Biochemist: The target is a putative nuclease from Mycoplasmopsis gallinarum, possibly just one domain of it.

Target sequence: MNNQYIGLRIFGIDTPEIKKSNDEKLALKENYYGQKAKQELIRLLKWKVIKIKILKIDKYQRKVVILKNYQNVDVAMQLLKKGLARVKYVSLYKYSKPYWIVDDKLIEYYYKMVNLENEARKLNLGIWKENLKYVFHKN

Starting antibody Fv, numbered sequentially along each chain: VH: QVQLVQSGAEVKKPGSSVKVSCKASGGNFDDSYIIWVRQAPGQGLEWMGRIIPLLDKTNYAQKFQGRVTITADKSTTTAYMELSSLRSEDTAVYYCARIDLEPGHLAFDDWGQGTLVTVSS VL: DIQMTQSPSTLSASVGDRVTITCRASQSIYSVLAWYQQKPGKAPKLLIYKASNLQSGVPSRFSGSGSGTEFTLTISSLQPDDFATYYCQQGLRLPYTFGQGTKLEIK

Computed backbone of the complex, before any changes:
């Protein structure tokens, strides 16, 4: 048994999935960008000292978290900045439960995420070089 | 359409307190930030504090910390702002305002008519 | 705290003029900026939210632009009803802060 079953989910982002076997359900380039996101995550968390802020528990019993490394680098922000994730699973729209946020600090965090995503798009970084249907098999 | 109706003007002595009410109608009170802003005569707008009724969470501007209390009563859809230890420089029009969380504009969508509080000896 | 600096403090103009009021934030507020109009003895009225979106019921001669730290409010053809004081306000981070105001006066 390991930590993966008690699982963490990084708040407000979605990353491409990684190929587990010869499963061809993934989009054409999904595994490639999934591996790049994984490599960046490993690089950021290598030192084992991790700061975790738990926001809630989702329907899959995962802890939805803001995650920072020992240098106080926010993992979600770094992945967005490099074009290795997209903003998802967060909304200012009331009827988007469970993704609705009302706290002013989370709303500020959301605007920062969107800004970093937009800058990565403008610079054609990572996944933004592609049509997203080739990167994400799910919309 | 949300309408914010405030309590009437008050004349107060220094050192006393004032409690201004803000009754909301025509909208969803729980889907709001309720904001308090004041304006001294001939001056600009100054944020005093805020309540998020859904979260029962309050925040105050540092200038007013310790003197201001903001509350909300969901059953009457009424917010209150109480300012204590009044001074002459607290003479102002006090506004309540509302950020509507449904559209999420993050702007003061609706304003009360204002309540003049005069502090004089 | 995010300081909001408005210019000019006073602006004299004639009916029909195009006027521009500027607002600068001390740090990025992305697009979370609002513009309000206030007439003497009245509460402020929301004109523009999220830097460039016109509030329902506001005349189309009003427009807003900008992002980050620099923002403008433009009135394309000034009407008699537009003589008022205008405030910008950032809504991103507490404390919410306003510009000091721009009084638009008839010339």
């Amino acid at each position: 048994m390991n930590n993966q079953y008690i699982g963490l989910r990084i708040f407000g982002i979605d990353t491409p999935e990684i190929k587990k076997s010869n499963d061809e359900k993934l989009a054409l380039k999904e595994n490639y960008y999934g591996q790049k996101a994984k490599q960046e995550l490993i690089r950021l968390l290598k030192w084992k000292v991790i700061k975790i802020k738990i926001l809630k528990i989702d329907k899959y019993q995962r802890k939805v978290v803001i995650l920072k490394n020992y240098q106080n680098v926010d993992v979600a922000m770094q992945l967005l900045k490099k074009g290795l994730a997209r903003v998802k699973y967060v909304s200012l729209y009331k009827y988007s439960k469970p993704y609705w946020i009302v706290d002013d600090k989370l709303i500020e965090y959301y605007y920062k995420m969107v800004n970093l995503e937009n800058e990565a798009r403008k610079l054609n970084l990572g996944i933004w070089k592609e049509n997203l249907k080739y990167v994400f098999h799910k919309n | 359409q949300v309408q914010l109706v405030q309590s009437g003007a008050e004349v107060k002595k220094p050192g006393s307190s004032v409690k201004v009410s803000c009754k909301a109608s025509g909208g969803n009170f729980d889907d709001s930030y309720i904001i308090w802003v004041r304006q001294a005569p001939g001056q600009g707008l100054e944020w005093m504090g805020r309540i998020i009724p859904l979260l029962d969470k309050t925040n105050y501007a540092q200038k007013f910390q310790g003197r201001v209390t903001i509350t909300a009563d969901k059953s009457t859809t009424t917010a209150y702002m109480e300012l204590s230890s009044l001074r002459s420089e607290d003479t102002a029009v006090y506004y309540c305002a509302r950020i509507d969380l449904e559209p999420g504009h993050l702007a003061f969508d609706d304003w009360g008519q204002g309540t003049l509080v005069t502090v004089s000896s | 705290d995010i300081q909001m600096t408005q210019s000019p403090s006073t602006l004299s103009a004639s009916v029909g003029d195009r006027v521009t009021i500027t607002c600068r934030a001390s740090q990025s507020i992305y697009s979370v900026l609002a513009w309000y109009q206030q007439k003497p003895g009245k509460a402020p009225k929301l004109l523009i939210y999220k830097a460039s979106n016109l509030q329902s019921g506001v005349p189309s001669r009003f427009s807003g632009s900008g992002s980050g730290t620099e923002f403008t409010l433009t009135i394309s053809s000034l009407q008699p009803d537009d003589f008022a004081t205008y405030y910008c306000q950032q809504g991103l981070r507490l404390p919410y802060t306003f510009g000091q105001g721009t009084k638009l006066e008839i010339k």

Structural biologist: All the structures and binding outcomes here are computed, and none has been measured.

Biochemist: The first step is heavy-chain Pro103Arg, in CDR-H3. Is it predicted to bind better, worse or the same as the starting design?

Structural biologist: Better, so it becomes the working design. The proline has no steady target contact, and the arginine only grazes target Tyr93. Next door, heavy-chain Glu102 now rests against target Lys94. The benefit may come indirectly, through how the loop sits, since the arginine's own contact explains little.

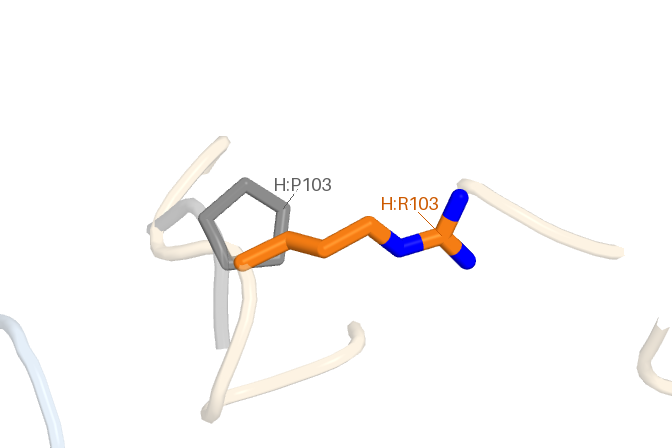
Heavy-chain Pro103Arg, with the old side chain gray and the new one orange; target residues, blue in these close-ups, are too distant to appear here. In every panel, a dashed line is a polar contact in that particular model; some don't hold up in repeat predictions, and the text doesn't count them.

Biochemist: Before I put light-chain Tyr30Leu on the order sheet, is it expected to hurt binding?

Structural biologist: Yes, predicted binding suffers, so the tyrosine stays. This CDR-L1 residue lies against Tyr111, Lys112 and Asn115 on a target helix. Leucine reaches the same neighbours, so the contacts alone don't explain the loss. Perhaps a broad aromatic ring covers that surface better.

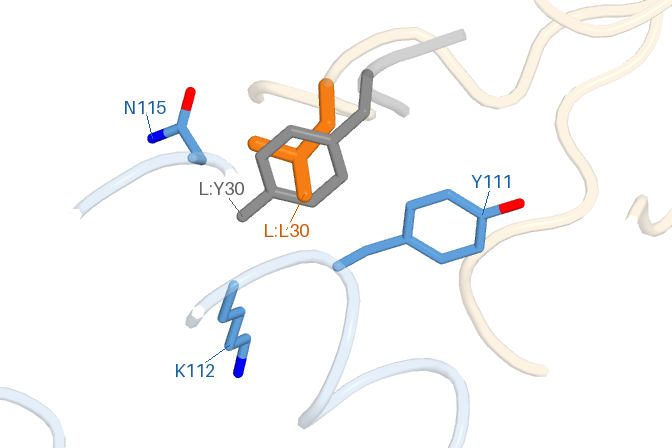
Light-chain Tyr30Leu beside target Tyr111, Lys112 and Asn115.

Biochemist: Can light-chain Arg93Leu, in CDR-L3, be regarded as beneficial?

Structural biologist: No, it is predicted to be highly detrimental, and Arg93 is kept. The arginine lies along target Glu108 and forms a salt bridge with it, which leucine cannot do. The mutant complex can't be placed with any confidence, so I can't describe its contacts, but losing that charge pair is a plausible cause.

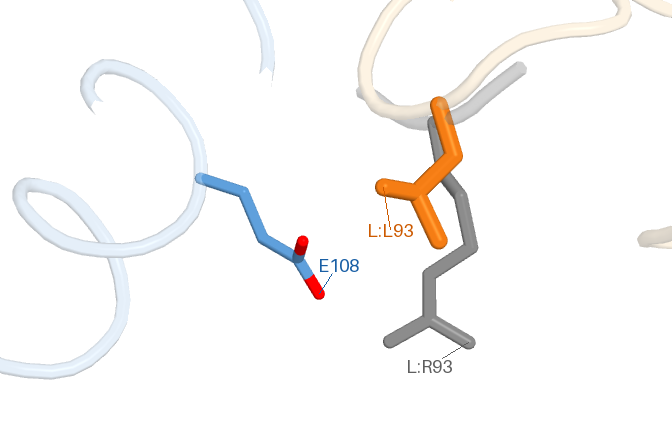
Light-chain Arg93Leu with target Glu108.

Biochemist: With light-chain Val32Ile, would you expect a stronger or weaker binder?

Structural biologist: Weaker, by the prediction, so valine remains. Both side chains touch target Tyr111 from CDR-L1, and no contact is visibly lost. Isoleucine adds just one carbon, which may be too much for a snug site.

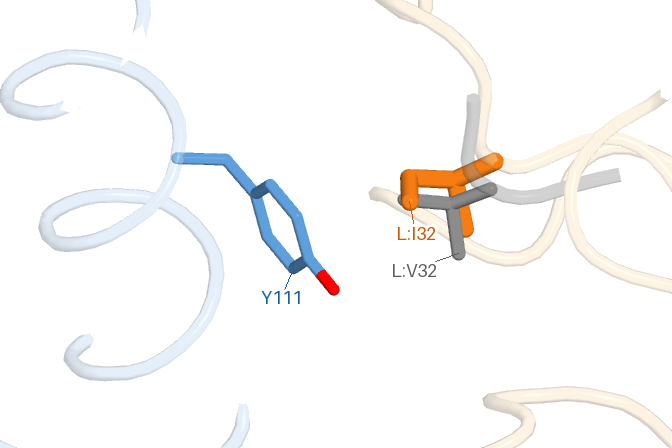
Light-chain Val32Ile next to target Tyr111.

Biochemist: Does heavy-chain Arg103Lys favour binding or disfavour it?

Structural biologist: Neither, it seems from the modelling, and the working design keeps arginine. Lysine retains the positive charge and likewise only brushes target Tyr93. Nothing there appears to need arginine's guanidinium group.

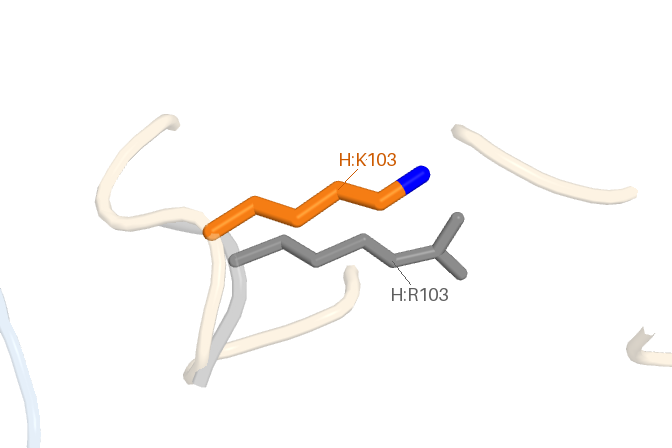
Heavy-chain Arg103Lys, with no target residue near enough to draw.

Biochemist: Tighter or looser binding after heavy-chain Tyr33Lys, in CDR-H1?

Structural biologist: Tighter, as computed, and this mutation joins Arg103 in the working design. The tyrosine hydrogen-bonds to the target backbone at Val102 and Asp104. Lysine keeps the bond to Val102 and forms a salt bridge with Asp104, while light-chain Tyr96 gains a hydrogen bond to that same aspartate.

There are costs. Heavy-chain Lys57 gives up its bridge to Asp104, heavy-chain Leu54 loses touch with Val102, and light-chain Arg93 comes near the like charge of target Lys112. I infer that a flexible amine serving both a backbone carbonyl and a carboxylate outweighs them.

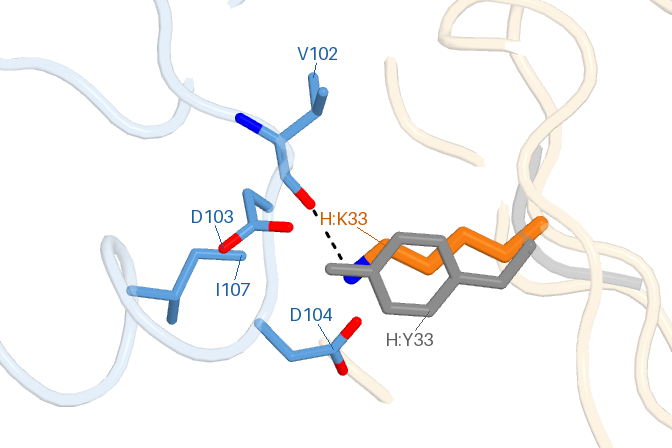
Heavy-chain Tyr33Lys among target Val102, Asp103, Asp104 and Ile107.

Biochemist: Is light-chain Tyr30Arg better, worse or the same as the working design?

Structural biologist: Much worse in the prediction, so it is dropped. Arginine still meets target Tyr111 but loses the tyrosine's contacts with Lys112 and Asn115. Bringing a positive charge toward Lys112 may add to the cost of giving up the ring.

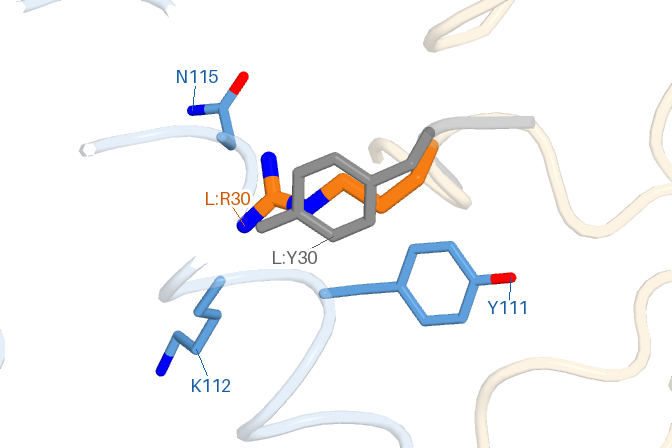
Light-chain Tyr30Arg with target Tyr111, Lys112 and Asn115.

Biochemist: Would heavy-chain Lys33Phe hurt binding?

Structural biologist: Yes, modelled binding suffers badly, and Lys33 stays. Phenylalanine makes no lasting target contact, so the hydrogen bond to Val102 and the bridge to Asp104 both go. On the heavy chain, Lys57 also loses target Asp103, Leu101 loses Val102 and Leu106 loses Ile107. Heavy-chain Glu102 picks up packing and a hydrogen bond with target Tyr95, evidently too little to compensate.

Tyrosine and lysine can each donate a hydrogen bond and phenylalanine's side chain cannot, which suggests this position needs a polar tip.

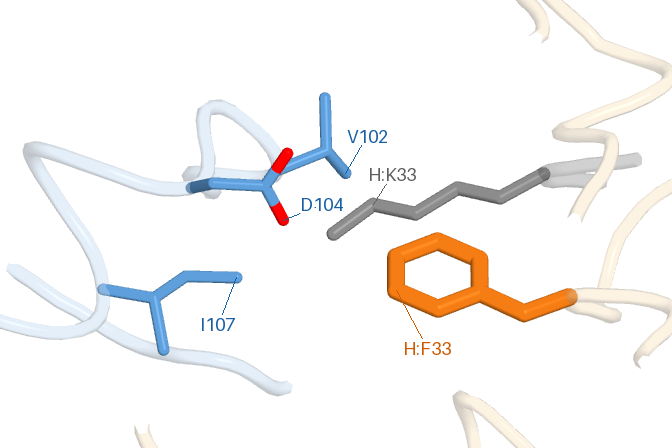
Heavy-chain Lys33Phe near target Val102, Asp104 and Ile107.

Biochemist: Can heavy-chain Leu101Phe, in CDR-H3, be counted as beneficial?

Structural biologist: No, it is computed to be detrimental, so we keep leucine. Both residues sit against Trp100 and Val102 in a target loop, and the contacts give no clear reason for the difference. That hydrophobic patch may accommodate leucine's shape more easily than a larger, flat ring.

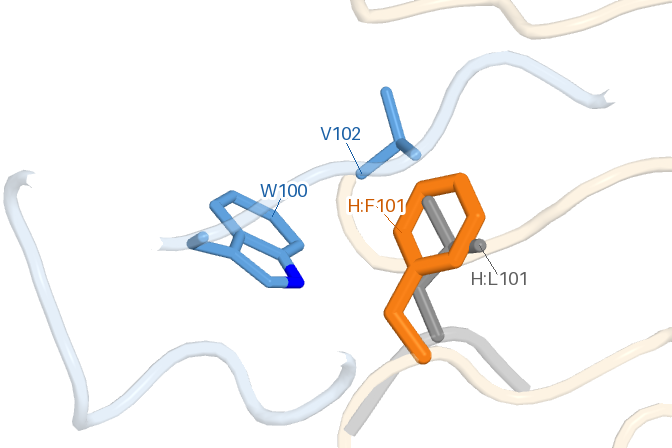
Heavy-chain Leu101Phe against target Trp100 and Val102.

Biochemist: Would light-chain Tyr30Asn make a stronger or weaker binder?

Structural biologist: A weaker one is predicted, and the working design is unchanged. Asparagine still touches target Tyr111 and hydrogen-bonds to Asn115, but it no longer packs against Asn115 or Lys112. Light-chain Leu92 also slips off target Glu108. The new hydrogen bond apparently can't replace the surface the ring covers.

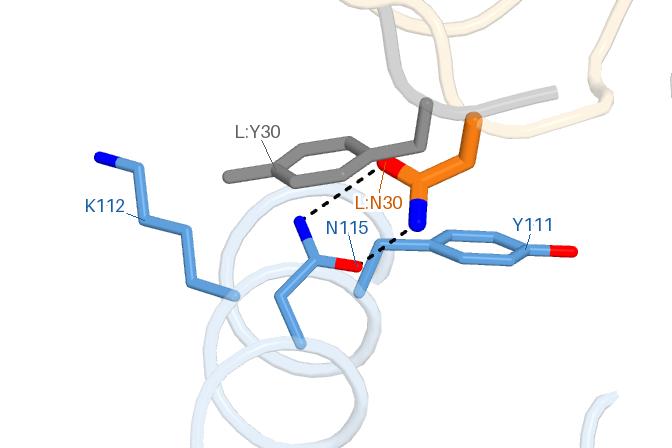
Light-chain Tyr30Asn alongside target Tyr111, Lys112 and Asn115.

Biochemist: This step, heavy-chain Arg103Pro, restores the original residue. Does it favour binding or disfavour it?

Structural biologist: Neither, going by the prediction, so arginine is retained. Either residue makes only glancing contact with target Tyr93. That qualifies the first step: with heavy-chain Lys33 present, arginine shows no clear advantage over proline. Its earlier benefit may depend on the surrounding sequence.

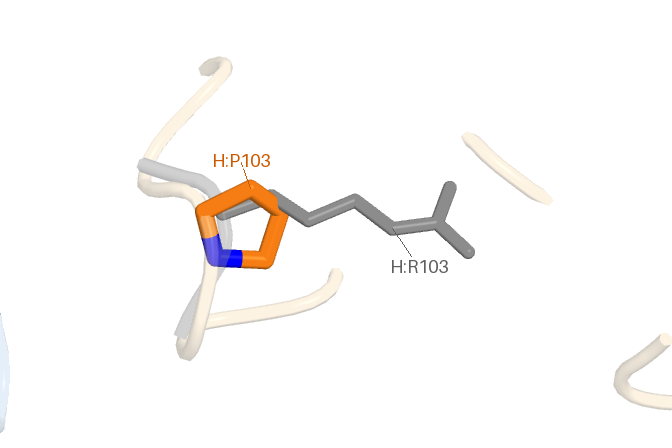
Heavy-chain Arg103Pro, with no target residue close enough to show.

Biochemist: Tighter or looser after heavy-chain Glu102Leu, in CDR-H3?

Structural biologist: Neither, really; predicted binding is about level, and glutamate stays. It both lies against target Lys94 and forms a salt bridge with it. Leucine keeps only the packing, and heavy-chain Asp31 stops packing against that lysine. This bridge looks dispensable, perhaps because leucine's contact with the lysine's hydrocarbon stem makes up for it.

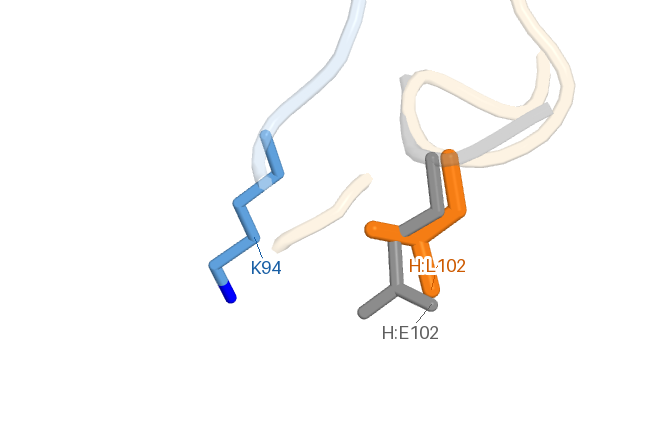
Heavy-chain Glu102Leu beside target Lys94.

Biochemist: Is heavy-chain Leu54Met, in CDR-H2, better, worse or the same?

Structural biologist: About the same, as modelled, so it isn't carried forward. Methionine leans on target Trp100 just as leucine does. Either medium-sized hydrophobic side chain seems adequate.

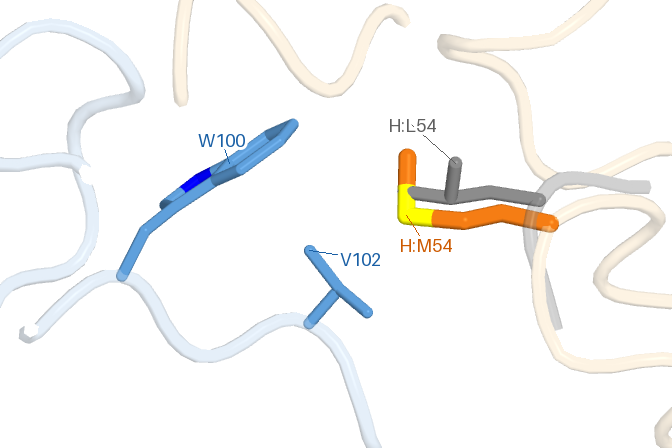
Heavy-chain Leu54Met near target Trp100 and Val102.

Biochemist: Before I order heavy-chain Leu101Pro, does it hurt binding?

Structural biologist: Yes, it is predicted to, so leucine stays. Proline keeps target Trp100 but no longer reaches Val102. Other contacts shift as well: heavy-chain Lys33 and Ile52 settle against Val102, and heavy-chain Asp31 against Trp100. Meanwhile packing is lost between heavy-chain Leu55 and Val102, heavy-chain Leu106 and target Tyr111, and light-chain Arg93 and target Glu108.

Proline's short side chain and constrained backbone may reshape CDR-H3. With phenylalanine also doing worse, leucine's size and shape seem well matched to the site.

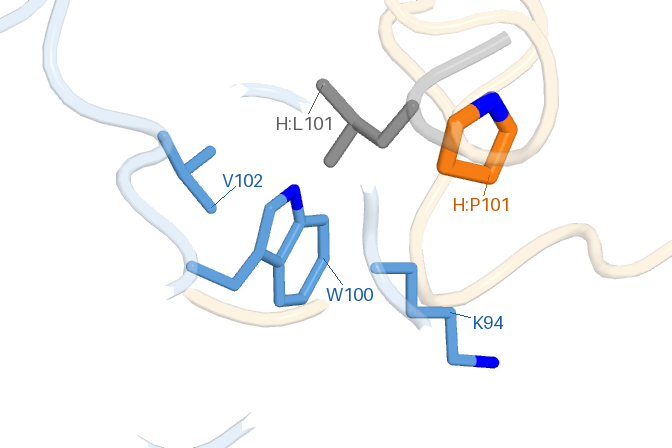
Heavy-chain Leu101Pro with target Lys94, Trp100 and Val102.

Biochemist: Can light-chain Tyr30Leu be regarded as beneficial now that heavy-chain Lys33 is in place?

Structural biologist: No, it is predicted to be strongly detrimental, more so than before, and tyrosine is kept. Leucine touches target Tyr111 and Asn115 but this time misses Lys112. That lost contact may account for the larger penalty, and it fits the idea that the ring spans this helix face best.

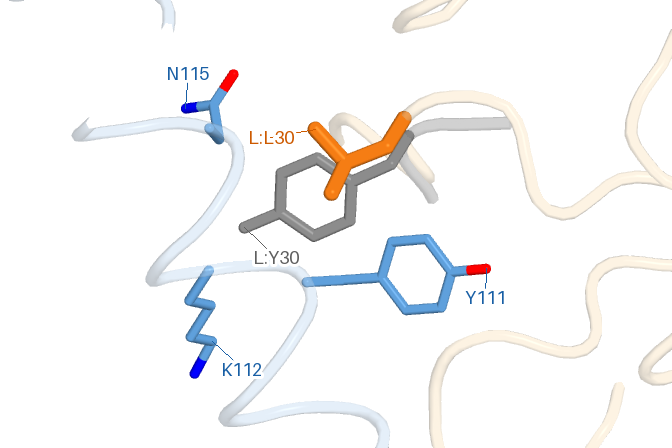
Light-chain Tyr30Leu in the Lys33 design, with target Tyr111, Lys112 and Asn115.

Biochemist: Which design comes out best overall?

Structural biologist: The one carrying heavy-chain Pro103Arg and Tyr33Lys, with the light chain unchanged. It is predicted to bind far better than the start, though confidence in its modelled interface is only moderate.

Final sequence: VH: QVQLVQSGAEVKKPGSSVKVSCKASGGNFDDSKIIWVRQAPGQGLEWMGRIIPLLDKTNYAQKFQGRVTITADKSTTTAYMELSSLRSEDTAVYYCARIDLERGHLAFDDWGQGTLVTVSS VL: DIQMTQSPSTLSASVGDRVTITCRASQSIYSVLAWYQQKPGKAPKLLIYKASNLQSGVPSRFSGSGSGTEFTLTISSLQPDDFATYYCQQGLRLPYTFGQGTKLEIK

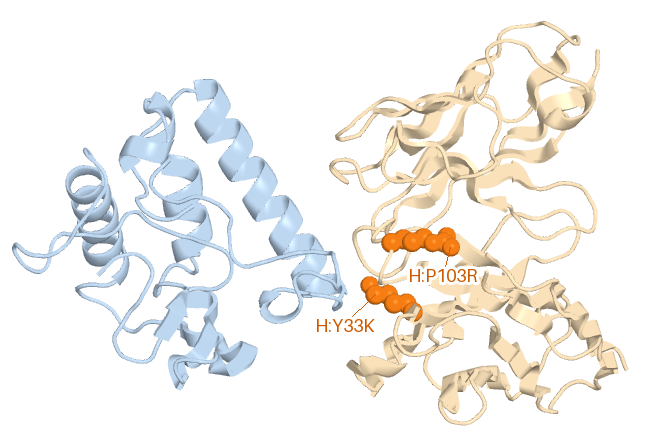
The whole final complex, with the target pale blue, the binder pale orange and the side chains that differ from the start as orange spheres.

Biochemist: So what does this target want from a binder?

Structural biologist: The predictions favour positive partners for its acidic residues. Heavy-chain Lys33 pairs with target Asp104 while bonding to the Val102 backbone, and light-chain Arg93 pairs with target Glu108. Heavy-chain Arg50 and Lys57 also bridge to Asp104 and Asp103 respectively, though neither is varied here.

They also favour well-fitted packing. That means tyrosine at light-chain 30 across target Tyr111, Lys112 and Asn115, a small valine at light-chain 32 against Tyr111, and leucine at heavy-chain 101 on target Trp100 and Val102. Heavy-chain 54, 102 and 103 tolerate the alternatives tried in the Lys33 design.

The changes they disfavour are nonpolar replacements at heavy-chain 33 or light-chain 93, leucine, asparagine or arginine at light-chain 30, extra bulk at light-chain 32, and phenylalanine or proline at heavy-chain 101.